# An antibody Fv against a bacterial response regulator

The target is a bacterial two-component response regulator, or one domain of it. The site spans an acidic helix, a neighbouring strand and a hydrophobic patch.

Target sequence: MSAKEKTILIVDDELEVSELFSEMLTLVGFQVRSSHHYQHAIESINTSPPDGIVLDVMMPETSGLEVLNFVRKHPIYRDIPVVIVSSKGFPVDIDNGVKAGANIYLTKPVSFPDLTRAVQNALQASR

Starting Fv: VH: DVKLVESGGGLVKLGGSLKLSCAASGFTFSKHFMSWVRQTPEKRLELVAVIANVGGAAYYPDTVKGRFTISRDNAQNTLYLQMSSLKSEDTALYYCARKGLVGISGLDYWGQGTTLTVSS VL: DVVMTQTPLSLPVSLGDQASISCRSSQSLEQGEDPPKLHWYLQKPGQSPKLLIYKVSNRASGVPDRFSGSGSGTDFTLKISRVEAEDLGVYFCSQGTFLPYTFGGGTKLEIK

Predicted complex (target, then binder):
Amino acid sequence: MSAKEKTILIVDDELEVSELFSEMLTLVGFQVRSSHHYQHAIESINTSPPDGIVLDVMMPETSGLEVLNFVRKHPIYRDIPVVIVSSKGFPVDIDNGVKAGANIYLTKPVSFPDLTRAVQNALQASR
Amino acid sequence: DVKLVESGGGLVKLGGSLKLSCAASGFTFSKHFMSWVRQTPEKRLELVAVIANVGGAAYYPDTVKGRFTISRDNAQNTLYLQMSSLKSEDTALYYCARKGLVGISGLDYWGQGTTLTVSS
Amino acid sequence: DVVMTQTPLSLPVSLGDQASISCRSSQSLEQGEDPPKLHWYLQKPGQSPKLLIYKVSNRASGVPDRFSGSGSGTDFTLKISRVEAEDLGVYFCSQGTFLPYTFGGGTKLEIK
């Protein structure tokens, strides 16, 4: 099975972080698309649902968990894998993300192997 | 001063093997993705391989996949390209190229290149 | 692979002229809200390529402001407002959105 056919949506308001994650995921064969705002992420999902989402929950003005809630409540998108990447690494933060429906929670800074493995594992488990 | 110096090119027979090296200095090598790009005799530029900043993950176009291996030694600031099963279409000038840091996605510094000639 | 098509292949100019080079990709280079990874390189005679413009319109360090880039989707343009002798050489566009990275065939900027 080729990772080249899978599209990952990155939702992160930090442009340099988004670009770094895009480069990491592209190198291992994913197609990558980015949204830097909660509303634009939802519009992107509705226009063309991705195979997986990498989501930063620490966005200004809104919580990235709103994107996760939208996905999990939606009758069609509810099973799309979501990997949270966040600077919040306390056990309660991780537990909240997982309880909200995230498949995997990663604490920043994120290494190349950790990000790519998390995305690949999330995609495989959601089949 | 950013410096990339390729070496190891030469004349090799069809089916032969050769290893290229690229010595890097003047920047933090371990922060950058690195690439090999070749310029054919027709002056076309072609990606040969890309390697992540800490190694381990690499990409190869189908034209070289299975025959070429990119690697790096971050302790020695050196990039490598091991080539095997060489074909005439591999004849080219091989550049070591640095990918810019996040924010600059292009190949922001290129070495002077080393020439590979594959003869029958 | 994404095919990058440059026009013209050769562009004769007089010093001080404006020059314009076109680059078209075989598919859209848009990545959602991020700028397309469309880059321009200049290869002067006997030299390796040097990054000139990255992500459509951003000048690399040390590149004079007479160089500007524009475009979106599949259609991109490099402009030089007043050509100087140091600008002569071969210009390549490149896309970094998809692997493998691919390059245009080049446009040679030369004196009439």

All structures and effects on binding are computed rather than measured, and may be mistaken. Numbering is sequential along each chain. Binder residues are marked VH or VL, and unmarked residues belong to the target. Each design is compared with the baseline, the best design so far.

## Around Glu23 and Phe112

The first design changes VH serine 105 to glutamine and VL glycine 32 to alanine, and predicted affinity decreases sharply. VH Ser105 only grazes Glu19 and Glu23, as VL Gly32 does Arg33 and Ser34. The variant cannot be placed reliably, so contacts offer no explanation.

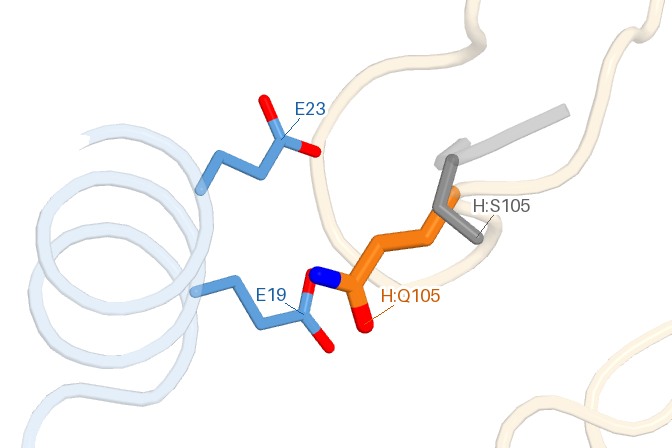
VH serine 105 to glutamine beside Glu19 and Glu23, with the old side chain gray, the new orange and target residues blue. The close-ups each come from a single predicted structure, whose polar contacts are dashed; the text counts only contacts that most of the models share.

Changing VH phenylalanine 33 to tyrosine and VL aspartate 34 to proline has a strongly negative predicted effect. VH Phe33 rests against Glu23, Leu27 and Phe112, while VL Asp34 hydrogen-bonds to Ser34 and His36. Proline cannot make those side-chain bonds, but without a trustworthy model neither edit can be singled out.

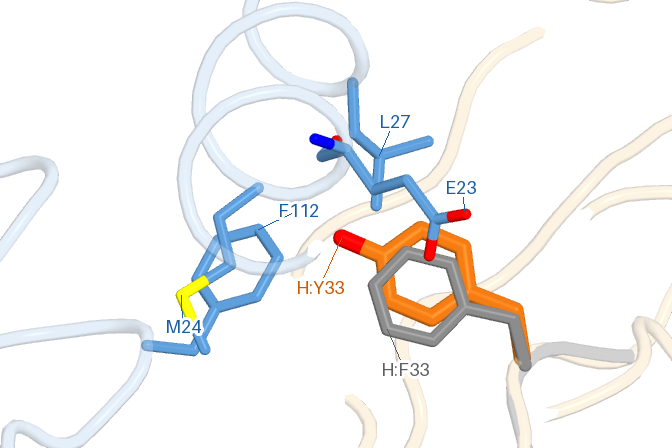
VH phenylalanine 33 to tyrosine, overlaid on the earlier pose, with Glu23, Met24, Leu27 and Phe112.

With VH alanine 52 to serine and VH serine 105 to asparagine, predicted affinity decreases. VH Asn105 gains a hydrogen bond to Glu23, but VH Ser52 only brushes Phe112, where alanine packed, and VH Phe33 also loses that ring. A hydroxyl may suit this hydrophobic patch poorly.

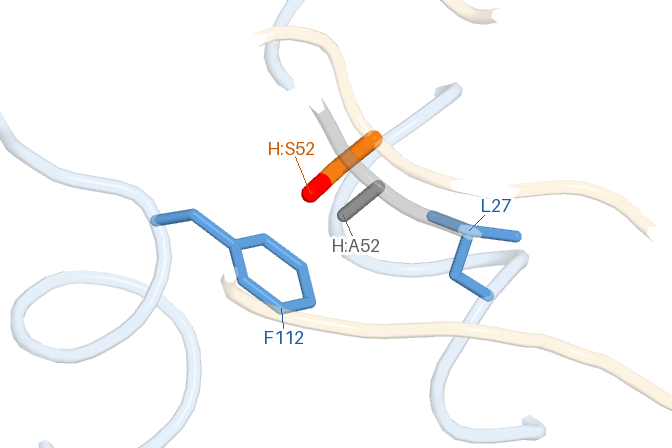
VH alanine 52 to serine, with Leu27 and Phe112.

## The strand edge and the acidic helix

VH valine 102 to tyrosine, paired with VL glutamate 33 to glutamine, leaves predicted affinity about level. The tyrosine keeps valine's contact with Glu16 but loses Leu20. The glutamine trades a hydrogen bond to His40 for one to the His37 backbone and retains the backbone pairing with Ser34, suggesting that the charge is dispensable.

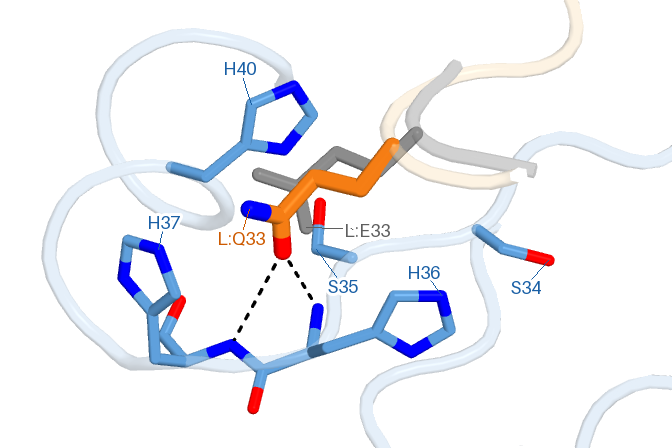
VL glutamate 33 to glutamine, with Ser34, Ser35, His36, His37 and His40.

The next design takes VL aspartate 34 to tyrosine and VL leucine 99 to tyrosine, and predicted affinity decreases steeply. No dependable pose emerges. Large rings may fit poorly where aspartate bonded to Ser34 and His36, or where leucine lay against Thr26 and Leu27.

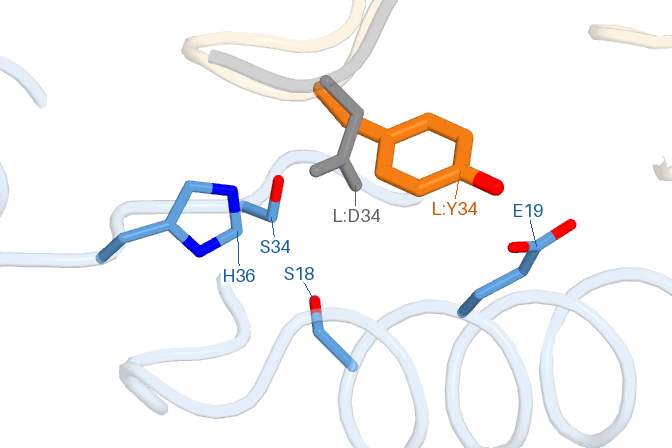
VL aspartate 34 to tyrosine, with Ser18, Glu19, Ser34 and His36.

Combining VH alanine 52 to isoleucine, VH lysine 99 to tyrosine and VL aspartate 34 to tyrosine is also strongly negative in the prediction. The edits remove the lysine that forms a salt bridge with Glu23 and add bulk beside Phe112 and Ser34. Any could be responsible, since the binding mode is uncertain.

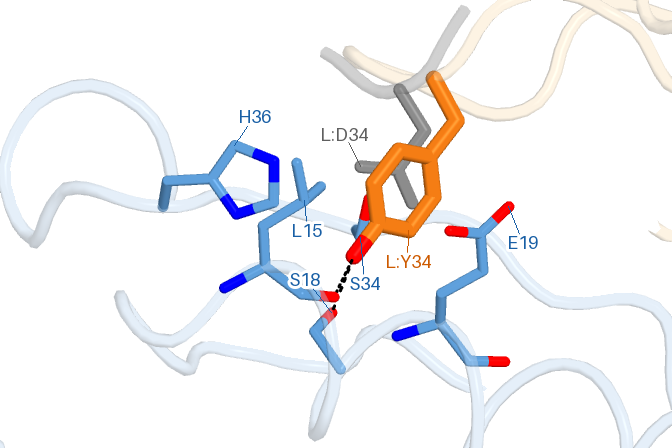
VL aspartate 34 to tyrosine, with Leu15, Ser18, Glu19, Ser34 and His36.

For VH valine 50 to leucine with VH serine 105 to arginine, the predicted effect is neutral. Leucine covers Leu27 as valine did. Arginine adds a salt bridge to Glu23, but the VH Gly103 backbone loses its hydrogen bond to Glu19, perhaps offsetting the gain.

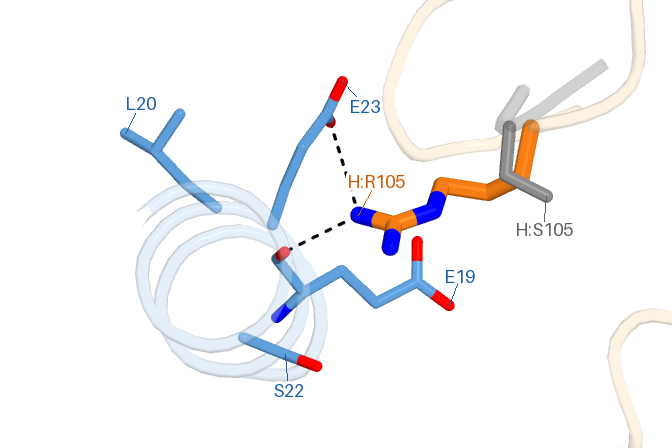
VH serine 105 to arginine, with Glu19, Leu20, Ser22 and Glu23.

When VH lysine 99 to arginine accompanies VL aspartate 34 to asparagine, predicted affinity increases. Arginine preserves the Glu23 salt bridge. Asparagine keeps the bonds to Ser34 and His36, adds one to Ser18, and packs against Leu15 and Glu19. The backbones of VL residues 31, 33 and 34 gain bonds to Ser34, although VH Gly103 releases Glu19. A neutral amide plausibly sits better than a carboxylate beside this acidic helix, though the edits are not separated. Both enter the baseline.

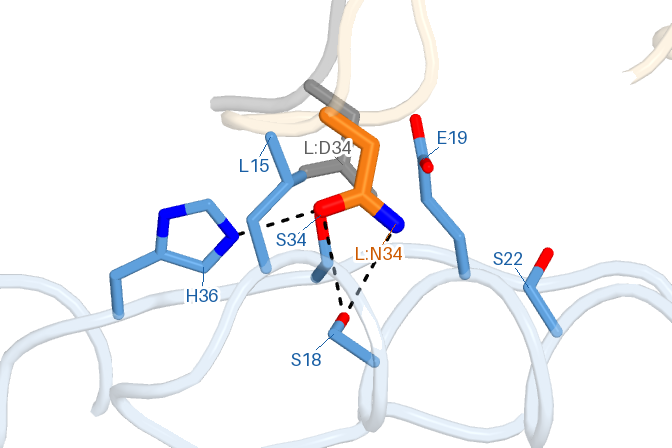
VL aspartate 34 to asparagine, with Leu15, Ser18, Glu19, Ser22, Ser34 and His36.

## Along the helix from Leu15 to Leu27

VH phenylalanine 33 to methionine and VL lysine 55 to valine together leave predicted affinity essentially unchanged. Methionine holds Leu27 but loses Phe112, valine gives up the Glu19 salt bridge, and CDR-L1 sheds some bonds to Ser34. The contacts do not explain why these losses cost so little.

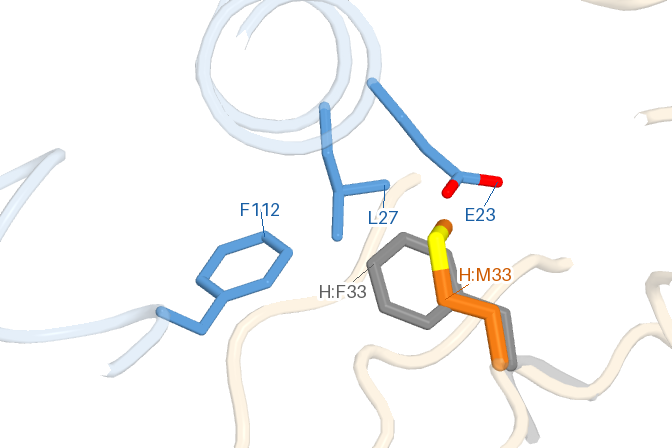
VH phenylalanine 33 to methionine, with Glu23, Leu27 and Phe112.

Pairing VL proline 35 to asparagine with VL lysine 55 to valine gives a large decrease in predicted affinity. The Glu19 salt bridge disappears again, and VL Asn35 scarcely reaches Leu15, against which proline packed. VL Asn34 loses Leu15 too. Because the valine was tolerated in the previous design, suspicion falls on the loss of proline, whose ring may hold CDR-L1 in shape.

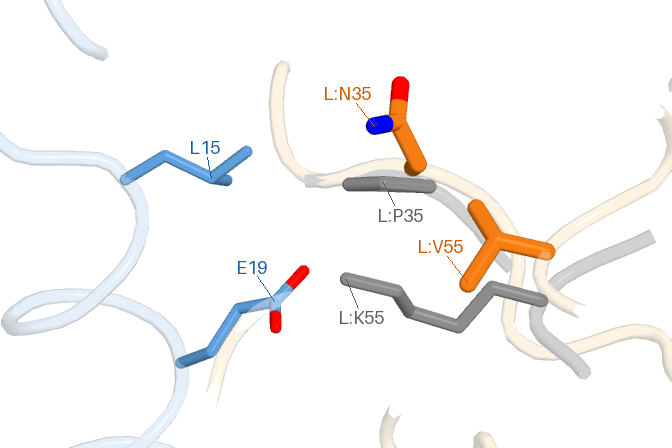
VL proline 35 to asparagine and VL lysine 55 to valine, with Leu15 and Glu19.

The predicted effect of VH phenylalanine 33 to tyrosine with VL leucine 99 to glutamine is positive, and both are carried forward. Tyrosine keeps Leu27 and Phe112 and adds packing against Glu23. Glutamine retains leucine's contacts, reaches Gly29 and hydrogen-bonds to the backbone of Thr26 and Leu27, probably satisfying exposed carbonyls at the helix end. VL Tyr101 gains Thr26, while VL Asn34 loses Leu15 and Glu19. This result suggests that VL Pro34, rather than VH Tyr33, drove the earlier decrease.

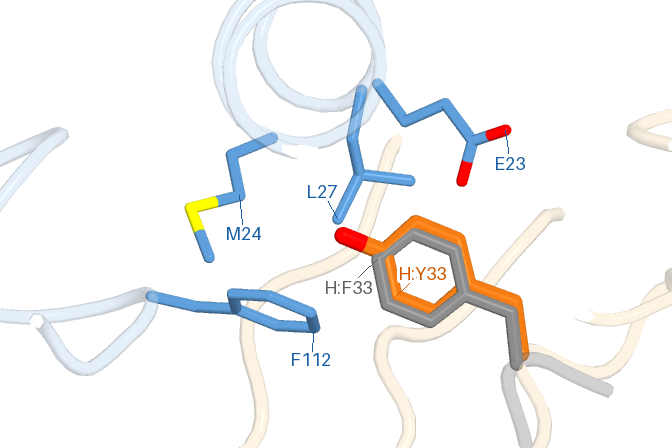
VH phenylalanine 33 to tyrosine, with Glu23, Met24, Leu27 and Phe112.

## Ser22, Thr26 and the end of the helix

Changing VH alanine 57 to proline and VL lysine 37 to arginine makes little difference to predicted affinity. Proline packs against Val28 and Phe112, where alanine had become peripheral. Arginine keeps lysine's hydrogen bond to Ser22 and lies against Ser22 and Glu23. VH Tyr59 gains Leu27 while VL Gln99 loses its packing with Thr26, and the extra contacts bring no clear benefit.

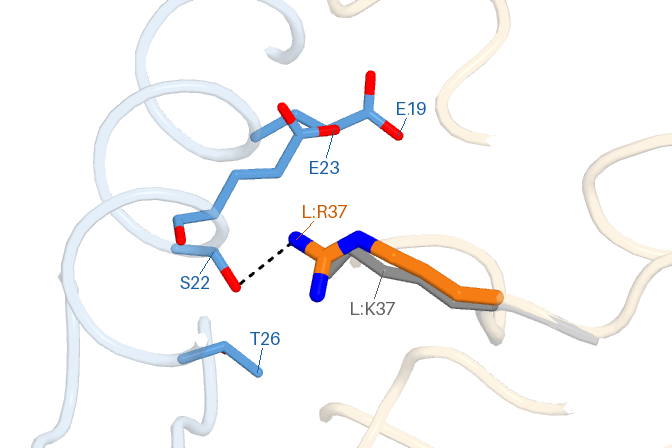
VL lysine 37 to arginine, with Glu19, Ser22, Glu23 and Thr26.

With VH alanine 57 to tyrosine, VL asparagine 34 to glycine and VL glutamine 99 to arginine, predicted affinity decreases greatly. The edits remove the amides that bond to Ser18, Ser34, His36 and the helix end, and add a ring near Leu27 and Val28. The pose is too uncertain to apportion the loss.

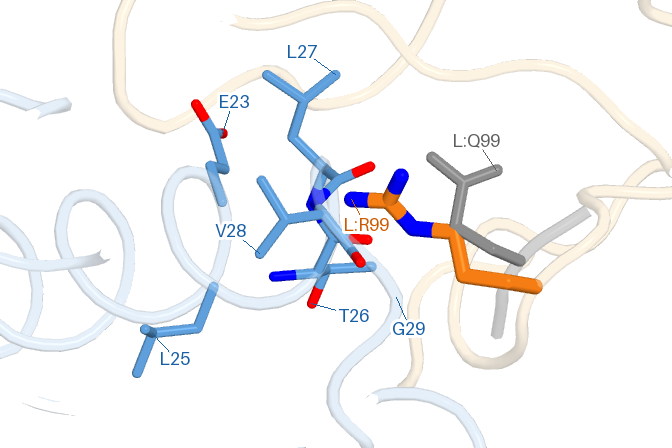
VL glutamine 99 to arginine, overlaid on the earlier pose, with Glu23 and Leu25 through Gly29.

VH serine 105 to methionine, VL lysine 37 to arginine and VL threonine 97 to asparagine together increase predicted affinity and join the baseline. Methionine lies along Glu19 and Glu23, a surface serine hardly reached. Arginine now bonds to Thr26 as well as Ser22, while VL position 97 remains marginal. VL Gln31 shifts from Ser22 to Val32. Since VL Arg37 brought no gain in its earlier pairing, methionine is a plausible contributor, though its effect is not isolated.

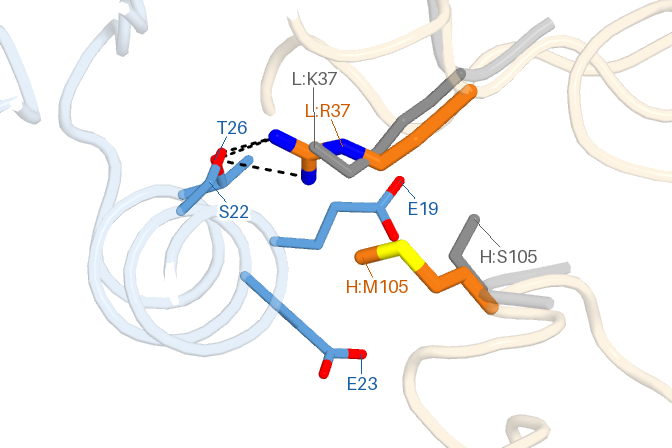
VL lysine 37 to arginine and VH serine 105 to methionine, with Glu19, Ser22, Glu23 and Thr26.

## The interface as a whole

This last design is the best overall, with a confidently modelled interface and predicted affinity far above the start. It carries VH Tyr33, Arg99 and Met105, and VL Asn34, Arg37, Asn97 and Gln99.

Final Fv: VH: DVKLVESGGGLVKLGGSLKLSCAASGFTFSKHYMSWVRQTPEKRLELVAVIANVGGAAYYPDTVKGRFTISRDNAQNTLYLQMSSLKSEDTALYYCARRGLVGIMGLDYWGQGTTLTVSS VL: DVVMTQTPLSLPVSLGDQASISCRSSQSLEQGENPPRLHWYLQKPGQSPKLLIYKVSNRASGVPDRFSGSGSGTDFTLKISRVEAEDLGVYFCSQGNFQPYTFGGGTKLEIK

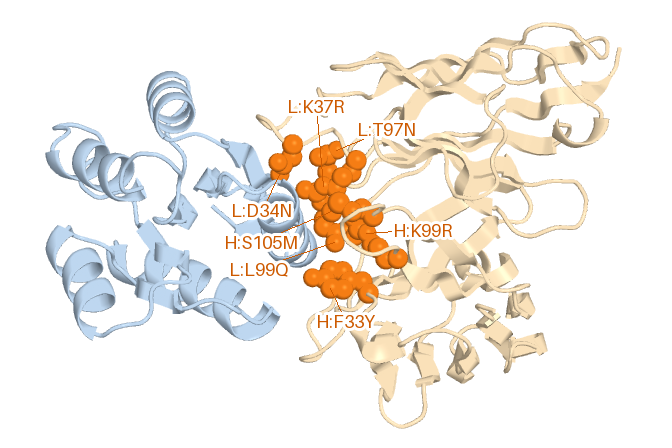
The final complex, with the target pale blue, the binder pale orange and side chains that differ from the start as orange spheres.

The predictions favor nonpolar cover for Leu27 and Phe112, supplied by the ring of VH Tyr33, an aliphatic VH position 50 and a small VH Ala52. Along the acidic helix, they favor a positive charge at VH 99 facing Glu23, methionine at VH 105, and a long hydrogen-bond donor at VL 37. Amides suit VL 34, between Ser18 and the strand, and VL 99, at the helix end. The CDR-L1 backbone should stay paired with Ser34, with VL Pro35 retained, whereas the charges at VL 33 and VL 55 appear less important.

Proline, tyrosine or glycine at VL 34, tyrosine or arginine at VL 99, serine or isoleucine at VH 52, and tyrosine at VH 99 all occur only in designs with lower predicted affinity. They are best avoided, bearing in mind that each was tested alongside other edits.